# Mutating a nanobody against a DUF427 domain-containing protein

Target, a DUF427 domain-containing protein: MAEGHTITIEHGTQRVRVVHGGQVLAESDHPLILRETGCPVRYYLPAEDVRLELLTPSDTHTYCPFKGTASYWSLPDAADLVWAYPEPKPDVAEIKDHLCFYEVEVL

Starting nanobody binder (both chains numbered sequentially): QVQLVESGGGLVQAGGSLRLSCAASGRTDILGAMGWFRQAQGKEREFVATINLGDGITYYTNSVKGRFTISRDDATNTVYLQMNSLKPEDTAIYYCAAPHEYFVSGTPRAYMYDYWGQGTQVTVSS

Predicted structure:
């Protein structure tokens, strides 16, 4: 872990919704709020609250030394705006089975 | 908490060469990769090349393969883009960019990059 690099995860109670092209792709009252040094705040939504059938799996993968390997999905008209860590590193294990969208609406 | 500063742009004739530099300062230990995007007038930023800072693996967009080489100097936290056999189509503002993550596969997208330089103009005349 790099010194001074931090990740914190808070269990939020705000309702978070993802809408694309007039369609609701995800909506949850149980977001995980991930704050990471140098990154925008990210909302990780439980997979059961995401309409995965509307997303297209991508061949894009990235690796974070602190979170693990990310897998990506595309929105109907926008590539690689959804990701998840199927096997997150121990310090962020809570984000397992959650998906993160590039932009969300917090209600 | 990371600054990226590009240099080395300019005017060059077609077939010529330029070397761009990007110096990183600040919390560079949190960076996974460094790379280059470019934006031609009236177009969106497009990926050019990236190098993962851990394993040194490089990736290039198809239109620059064999002509451009990305490299890194660990001692100075500087990444270079050697651009050879330049074409008028390479004319653009070139941006240094860096994400927290290593690129592994797929297509690098600009929104994956958290830090950006201010850009350096490259103009290739025919």

All structures were computed models of the binder with its target, and the binding outcomes were predictions drawn from them, not measurements.

## 1. P99T, Y102G, T107Y

The CDR3 mutations P99T, Y102G and T107Y were predicted to be strongly damaging relative to the starting design. Binder Y102 had rested against target Y63 while their backbones shared a hydrogen bond. Glycine kept the bond but had no ring to pack, and binder V104 also lost its packing against Y63. Positions 99 and 107 made little or no contact before or after, so the missing ring seemed the likeliest cause.

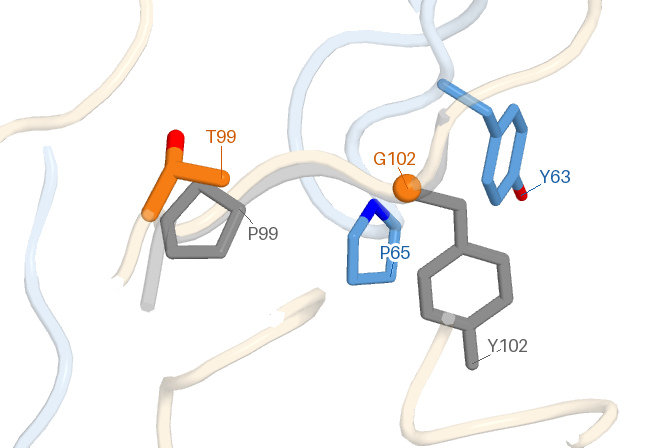
Binder Y102G and P99T with target Y63 and P65, showing old side chains in gray, new ones in orange and target residues in blue. Here and below, any dashes link polar atoms that lie close in one sampled model; the description keeps to bonds found in a majority of the models.

## 2. R27K, D29L, E101L

A candidate with R27K, D29L and E101L was predicted to be tolerated, about level with the starting design, which was retained. Binder E101 had hydrogen-bonded to target T62 and Y85. Leucine could not make those bonds but still lay against target T62 and C64. In CDR1, K27 lost the arginine's bonds to the backbone of target E3 and G4. New packing, including binder Y102 against target P65, may have offset the losses.

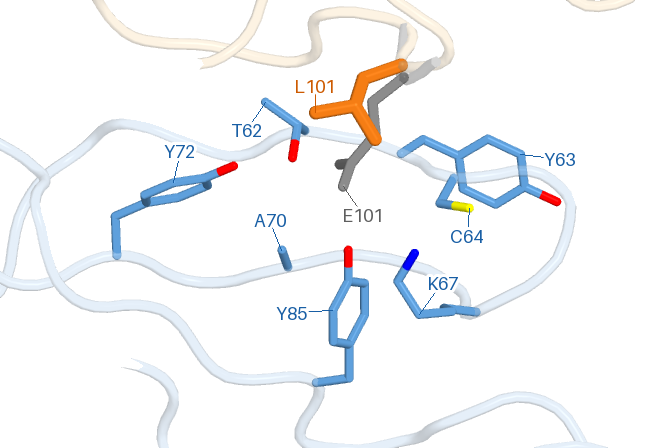
Binder E101L among target T62, Y63, C64 and Y85.

## 3. Y102V, T107S, R109L

Together, Y102V, T107S and R109L were predicted to be severely damaging. The binder could not be placed reliably, leaving only the old contacts to interpret. Valine removed the ring that had met target Y63, and leucine removed the charge behind the salt bridge from binder R109 to target D80. Either loss could have contributed.

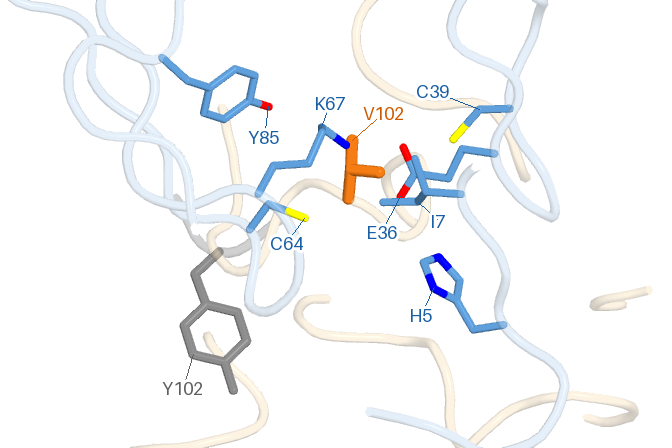
Binder Y102V laid onto the earlier design's pose, with target residues including E36, C39, C64 and Y85.

## 4. E101G, Y102G, Y111R

The prediction for E101G, Y102G and Y111R was strongly damaging. The glycines removed the side-chain hydrogen bonds to target T62 and Y85 and much of the packing along target T62 to C64. Adjacent glycines may also have loosened CDR3. Binder R111 preserved part of the tyrosine's role, bonding to the backbone of target A79 and D80 and lying against target Y102, but it lost target L81.

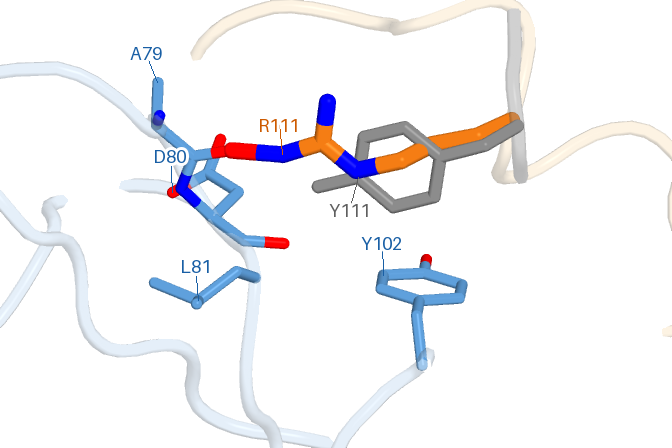
Binder Y111R beside target A79, D80, L81 and Y102.

## 5. H100G, Y102E, Y111R

Combining H100G, Y102E and Y111R was predicted to be highly damaging, and no dependable complex emerged. Binder H100 had hydrogen-bonded to the backbone of target T37 and G38 and rested against G38 and C39 in the same loop. Glycine offered no side chain for this, while glutamate at binder position 102 put a charge where an aromatic ring had met target Y63. Their effects could not be separated.

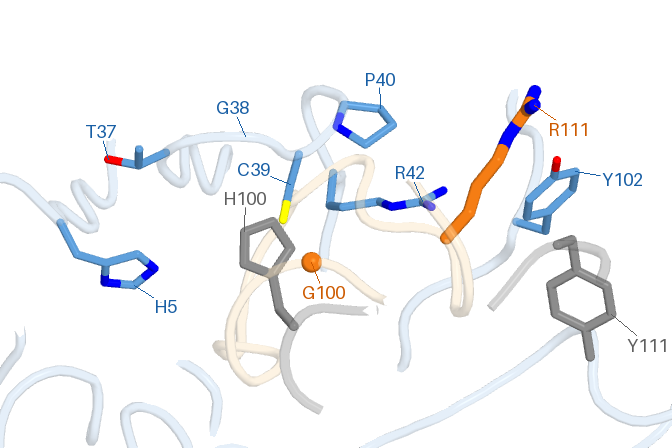
Binder Y111R and H100G superimposed on the earlier pose, with target T37, G38, C39 and Y102.

## 6. R27Q, R109K, Y111I

R27Q, R109K and Y111I were predicted to be very damaging as a set. The model gave no trustworthy placement. Lysine kept the positive charge that had paired binder R109 with target D80, though with less reach. Isoleucine lacked both the ring and the hydroxyl of binder Y111, which had engaged target A79 to L81, and that loss plausibly contributed.

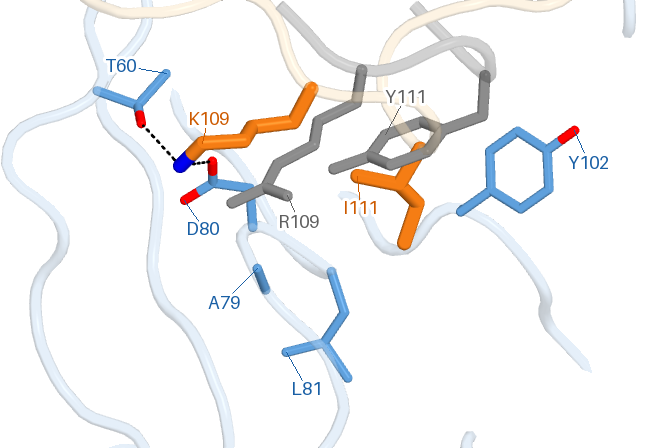
Binder Y111I and R109K with target T60, A79, D80, L81 and Y102.

## 7. Y102D, V104L, Y111R

The candidate carrying Y102D, V104L and Y111R was predicted to be strongly damaging. Binder L104 reproduced valine's contacts with target H61, T62 and Y63, and R111 still reached target A79, D80 and Y102. Binder D102 held the backbone bond to target Y63 but no longer packed against it. As in candidate 1, this suggested that backbone pairing alone was insufficient there.

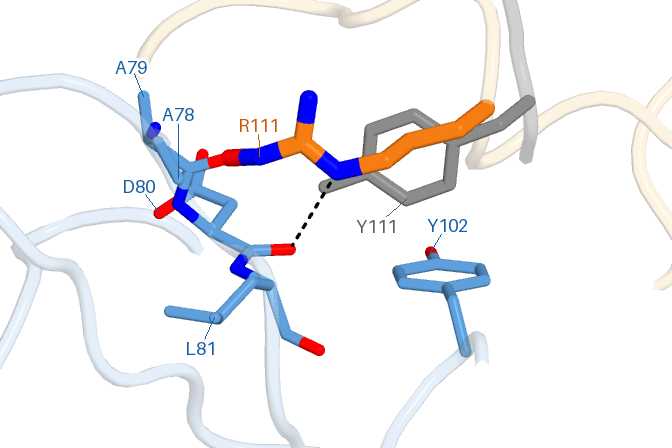
Binder Y111R with target A78 to L81 and Y102.

## 8. D29S, G106R, Y111F

A severely damaging effect was predicted for D29S, G106R and Y111F, and the binding arrangement was uncertain. Phenylalanine lacked the hydroxyl that had let binder Y111 bond to the target backbone. Binder G106 had only grazed target D59 and T60, but arginine might have restricted a turn that glycine allowed. Neither explanation was tested alone.

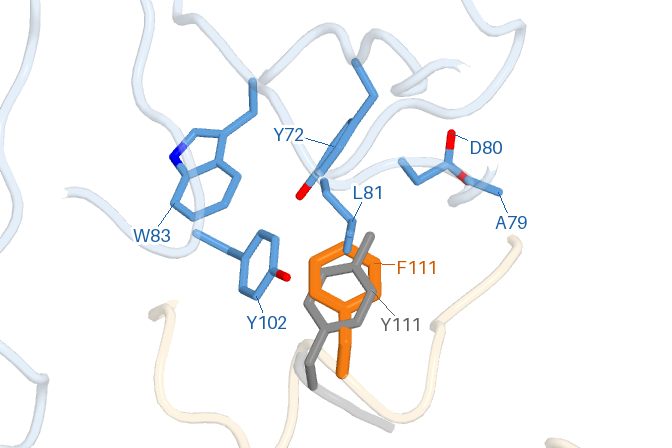
Binder Y111F among target Y72, D80, L81, W83 and Y102.

## 9. D29N, R109Y, Y115S

D29N, R109Y and Y115S were predicted to be highly damaging. No reliable complex was available to inspect. Tyrosine at binder position 109 could not form the salt bridge to target D80, and serine was probably too short to replace the hydrogen bond from binder Y115 to the backbone of target G38.

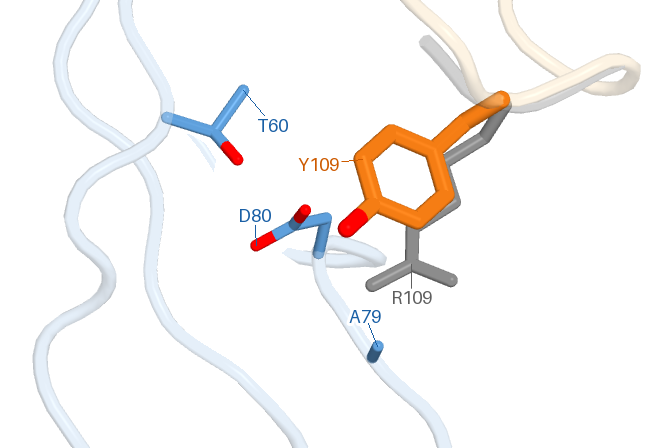
Binder R109Y placed on the earlier pose, with target T60, A79 and D80.

## 10. D29S, E101G, Y111R

The mutations D29S, E101G and Y111R were predicted to be damaging, so the starting design remained the best so far. Binder G101 lost the bonds to target T62 and Y85, R111 held only target A79 and Y102, and CDR1 lost packing against target G4 and H5. Candidate 4, which had Y102G in place of D29S, had suffered more, again pointing to the value of binder Y102.

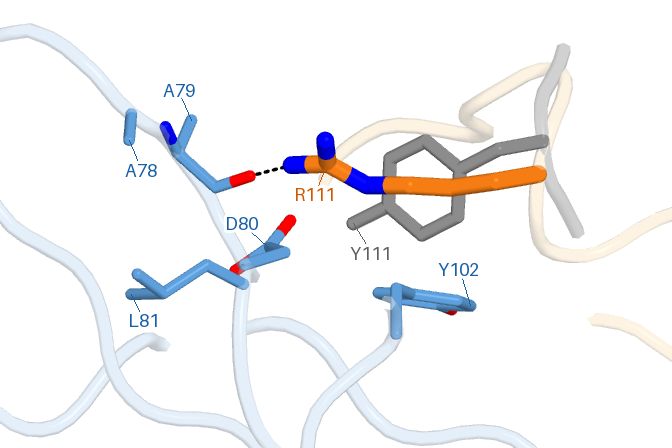
Binder Y111R near target A78, A79, D80, L81 and Y102.

## 11. A110Y, Y111R, D114N

The mutations A110Y, Y111R and D114N were predicted to be advantageous, and all were carried forward in the best design so far. Binder R111 gave up the tyrosine's bonds to the backbone of target A79 to L81, stayed against target Y102 and formed a salt bridge with target E103. Neither Y110 nor N114 of the binder made steady contact in this model.

The charge pair may have helped, as may the removal of a nearby negative charge at binder position 114. However, Y111R had also appeared in damaging candidates, so the gain could be assigned only to the combination.

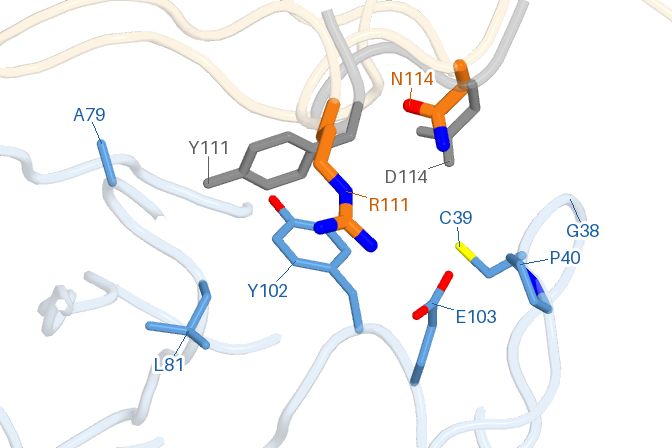
Binder Y111R and D114N with target G38 to P40, L81, Y102 and E103.

## 12. Y102G, T107Y, R109P

Added to candidate 11, Y102G, T107Y and R109P were predicted to be strongly damaging. The binder found no convincing position. Proline removed the charge that had paired with target D80, and glycine again removed the ring beside target Y63. Y102G and T107Y had both been in candidate 1, so the damage could not be pinned on the proline.

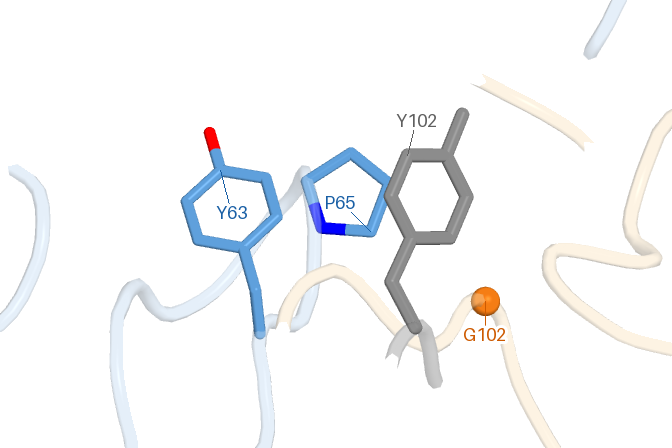
Binder Y102G overlaid on the earlier pose, with target Y63 and P65.

## 13. V104P, S105R, Y115D

For V104P, S105R and Y115D, the predicted effect was severely damaging, with no well-defined complex. Binder V104 and S105 had both paired with the backbone of target H61, and the serine had also bonded to the backbone of target D59. Proline has no amide hydrogen to donate and arginine is far bulkier than serine, so either could have disrupted this pairing along the target strand.

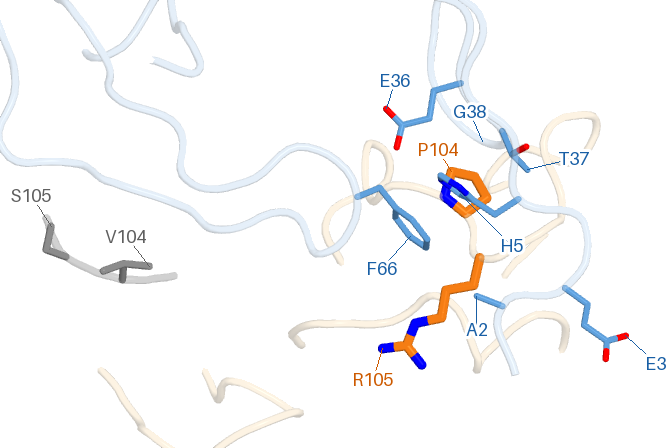
Binder V104P and S105R laid onto the earlier pose, with target residues including H5, E36, G38 and F66.

## 14. T28I, P99T, R109P

Together, T28I, P99T and R109P were predicted to be advantageous over candidate 11 and were kept, giving a new best design so far. Binder position 109 exchanged its salt bridge with target D80 for packing against target T60, T62 and Y72. Proline's compact ring plausibly suited that surface while stiffening CDR3.

Binder I28 and T99 made no lasting contact, but H100 shifted from target G38 to lie against target H5 and F66 and hydrogen-bond to E36. Binder E101 lost its packing against target T62 and Y63. The gain may therefore have reflected a resettling of the whole loop.

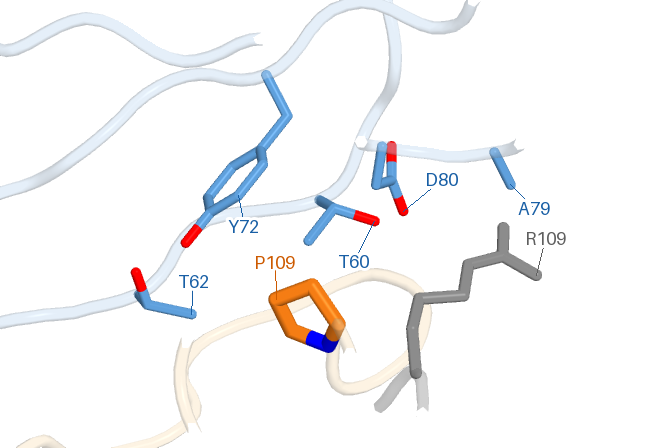
Binder R109P with target T60, T62, Y72, A79 and D80.

## 15. R27N, G106T, P109I

Against candidate 14, R27N, G106T and P109I were predicted to be very damaging. Binder I109 left the proline's site on target T60, T62 and Y72 and only brushed target A79 and D80, suggesting that a nonpolar side chain alone was not enough. Binder N27 lost the bond to target E3, and H100 came away from target H5 and F66. New packing between binder T106 and target T60 apparently did not compensate.

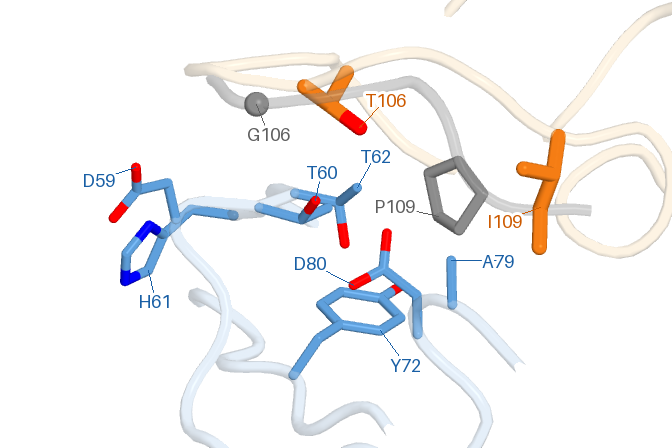
Binder P109I and G106T with target D59 to T62, Y72, A79 and D80.

## 16. H100G, Y102V, S105G

H100G, Y102V and S105G were predicted to be highly damaging, and the model could not settle on a placement. Each shortened a binder side chain that had been in use: H100 at target H5, E36 and F66, Y102 at target Y63 and P65, and S105 at target D59 and H61. Their combined loss probably left too little to hold CDR3 in place.

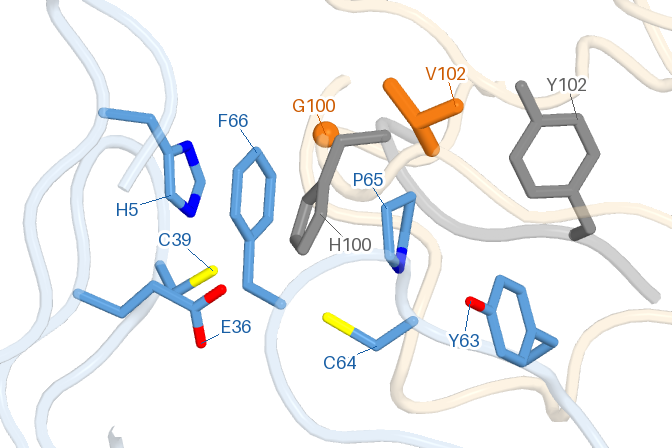
Binder H100G and Y102V superimposed on the earlier pose, with target H5, E36, Y63, P65 and F66.

## 17. V104I, G106K, R111Y

A strongly damaging outcome was predicted for V104I, G106K and R111Y. Binder I104 kept valine's contacts, and K106 gained a salt bridge to target D59. In the best design so far, binder R111 had hydrogen-bonded to target Y72 and Y85 while lying against target Y72, W83 and Y102. Tyrosine traded Y72 and Y85 for target R42, D80 and L81.

Binder S105 also lost its backbone bond to target H61, and H100 left target H5 and F66. These losses seemed to outweigh the new contacts, though no single mutation could be blamed.

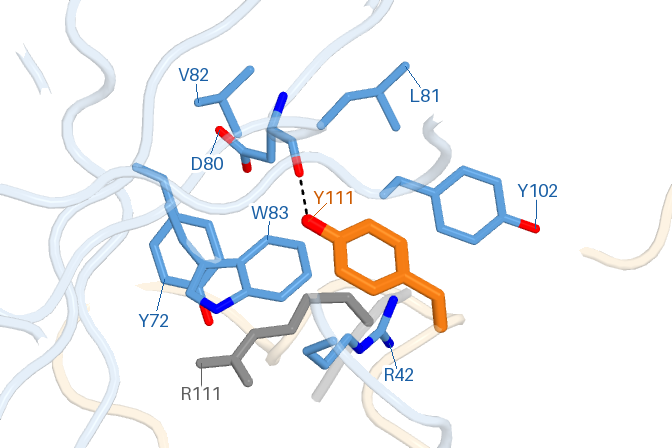
Binder R111Y among target R42, Y72, D80, L81, W83 and Y102.

## 18. R27K, F103A, S105L

The set R27K, F103A and S105L was predicted to be severely damaging. Binder K27 kept the bond to target E3, and position 103 remained marginal to the interface. Binder L105 retained backbone pairing with target H61 but replaced serine's side-chain hydrogen bonds with packing against target D59, probably a poor match for a nonpolar group. Binder T107 lost its bond to target T60, and H100 again left target H5 and F66.

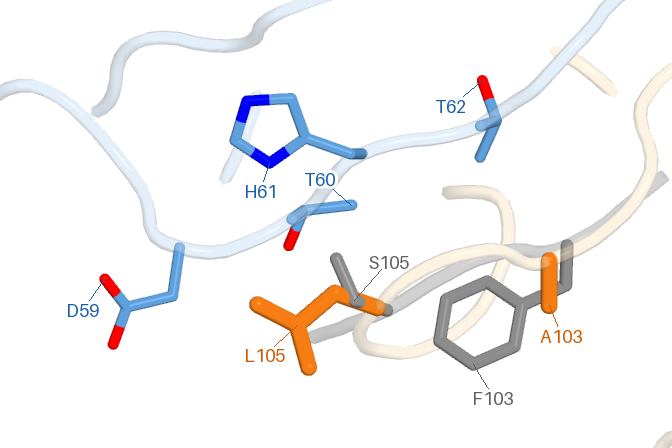
Binder S105L and F103A beside target D59, T60, H61 and T62.

## 19. Y102P, P109R, R111Y

Y102P with the reversions P109R and R111Y was predicted to be strongly damaging. No credible complex resulted. Proline at binder position 102 removed the aromatic ring and could have disturbed backbone pairing with target Y63. The reversions also took away the side chains that had packed against target Y72.

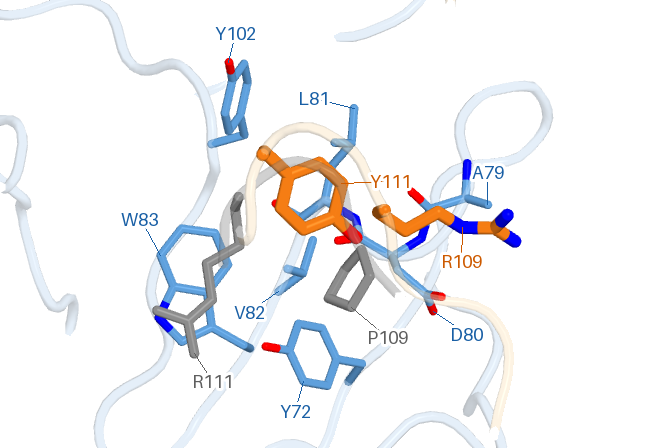
Binder R111Y and P109R placed on the earlier pose, with target Y72, D80, W83 and Y102.

## The best design and what the predictions favored

Candidate 14 was the best design overall, predicted to be far better than the start. It carried T28I, P99T, R109P, A110Y, Y111R and D114N.

Final sequence: QVQLVESGGGLVQAGGSLRLSCAASGRIDILGAMGWFRQAQGKEREFVATINLGDGITYYTNSVKGRFTISRDDATNTVYLQMNSLKPEDTAIYYCAATHEYFVSGTPPYRMYNYWGQGTQVTVSS

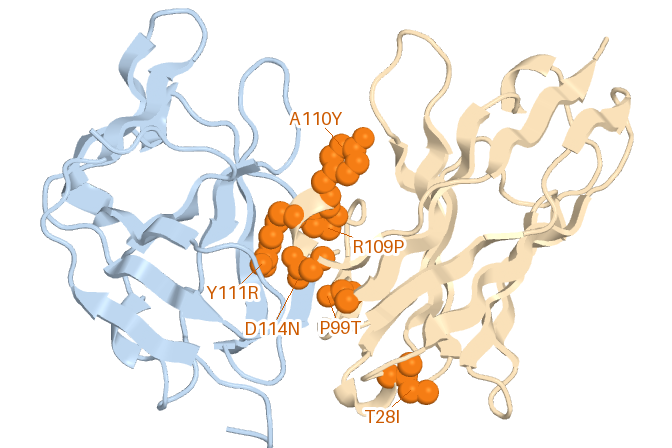
The whole final complex, with the target in pale blue, the binder in pale orange and side chains that differ from the start as orange spheres.

Because mutations always came in groups, the preferences at single positions remained inferences. The predictions favored a CDR3 whose backbone paired with the target strand from H61 to Y63. On the binder, this went with an aromatic Y102 against target Y63 and P65, an aliphatic residue at 104, and a small hydrogen-bonding S105 beside target D59 and H61.

Around that core, they favored binder H100 reaching target H5, E36 and F66, a compact proline at 109 against target T60, T62 and Y72, and arginine at 111 among target Y72, W83, Y85 and Y102. The arginine was favored only in the company of binder Y110 and N114. Binder position 101 accepted leucine, and CDR1 appeared secondary.

The changes to avoid were replacing binder Y102 or S105, cutting binder positions 100 or 101 down to glycine, enlarging G106, and putting proline into the paired stretch. An added salt bridge or packing contact was not favored when the existing CDR3 contacts gave way around it.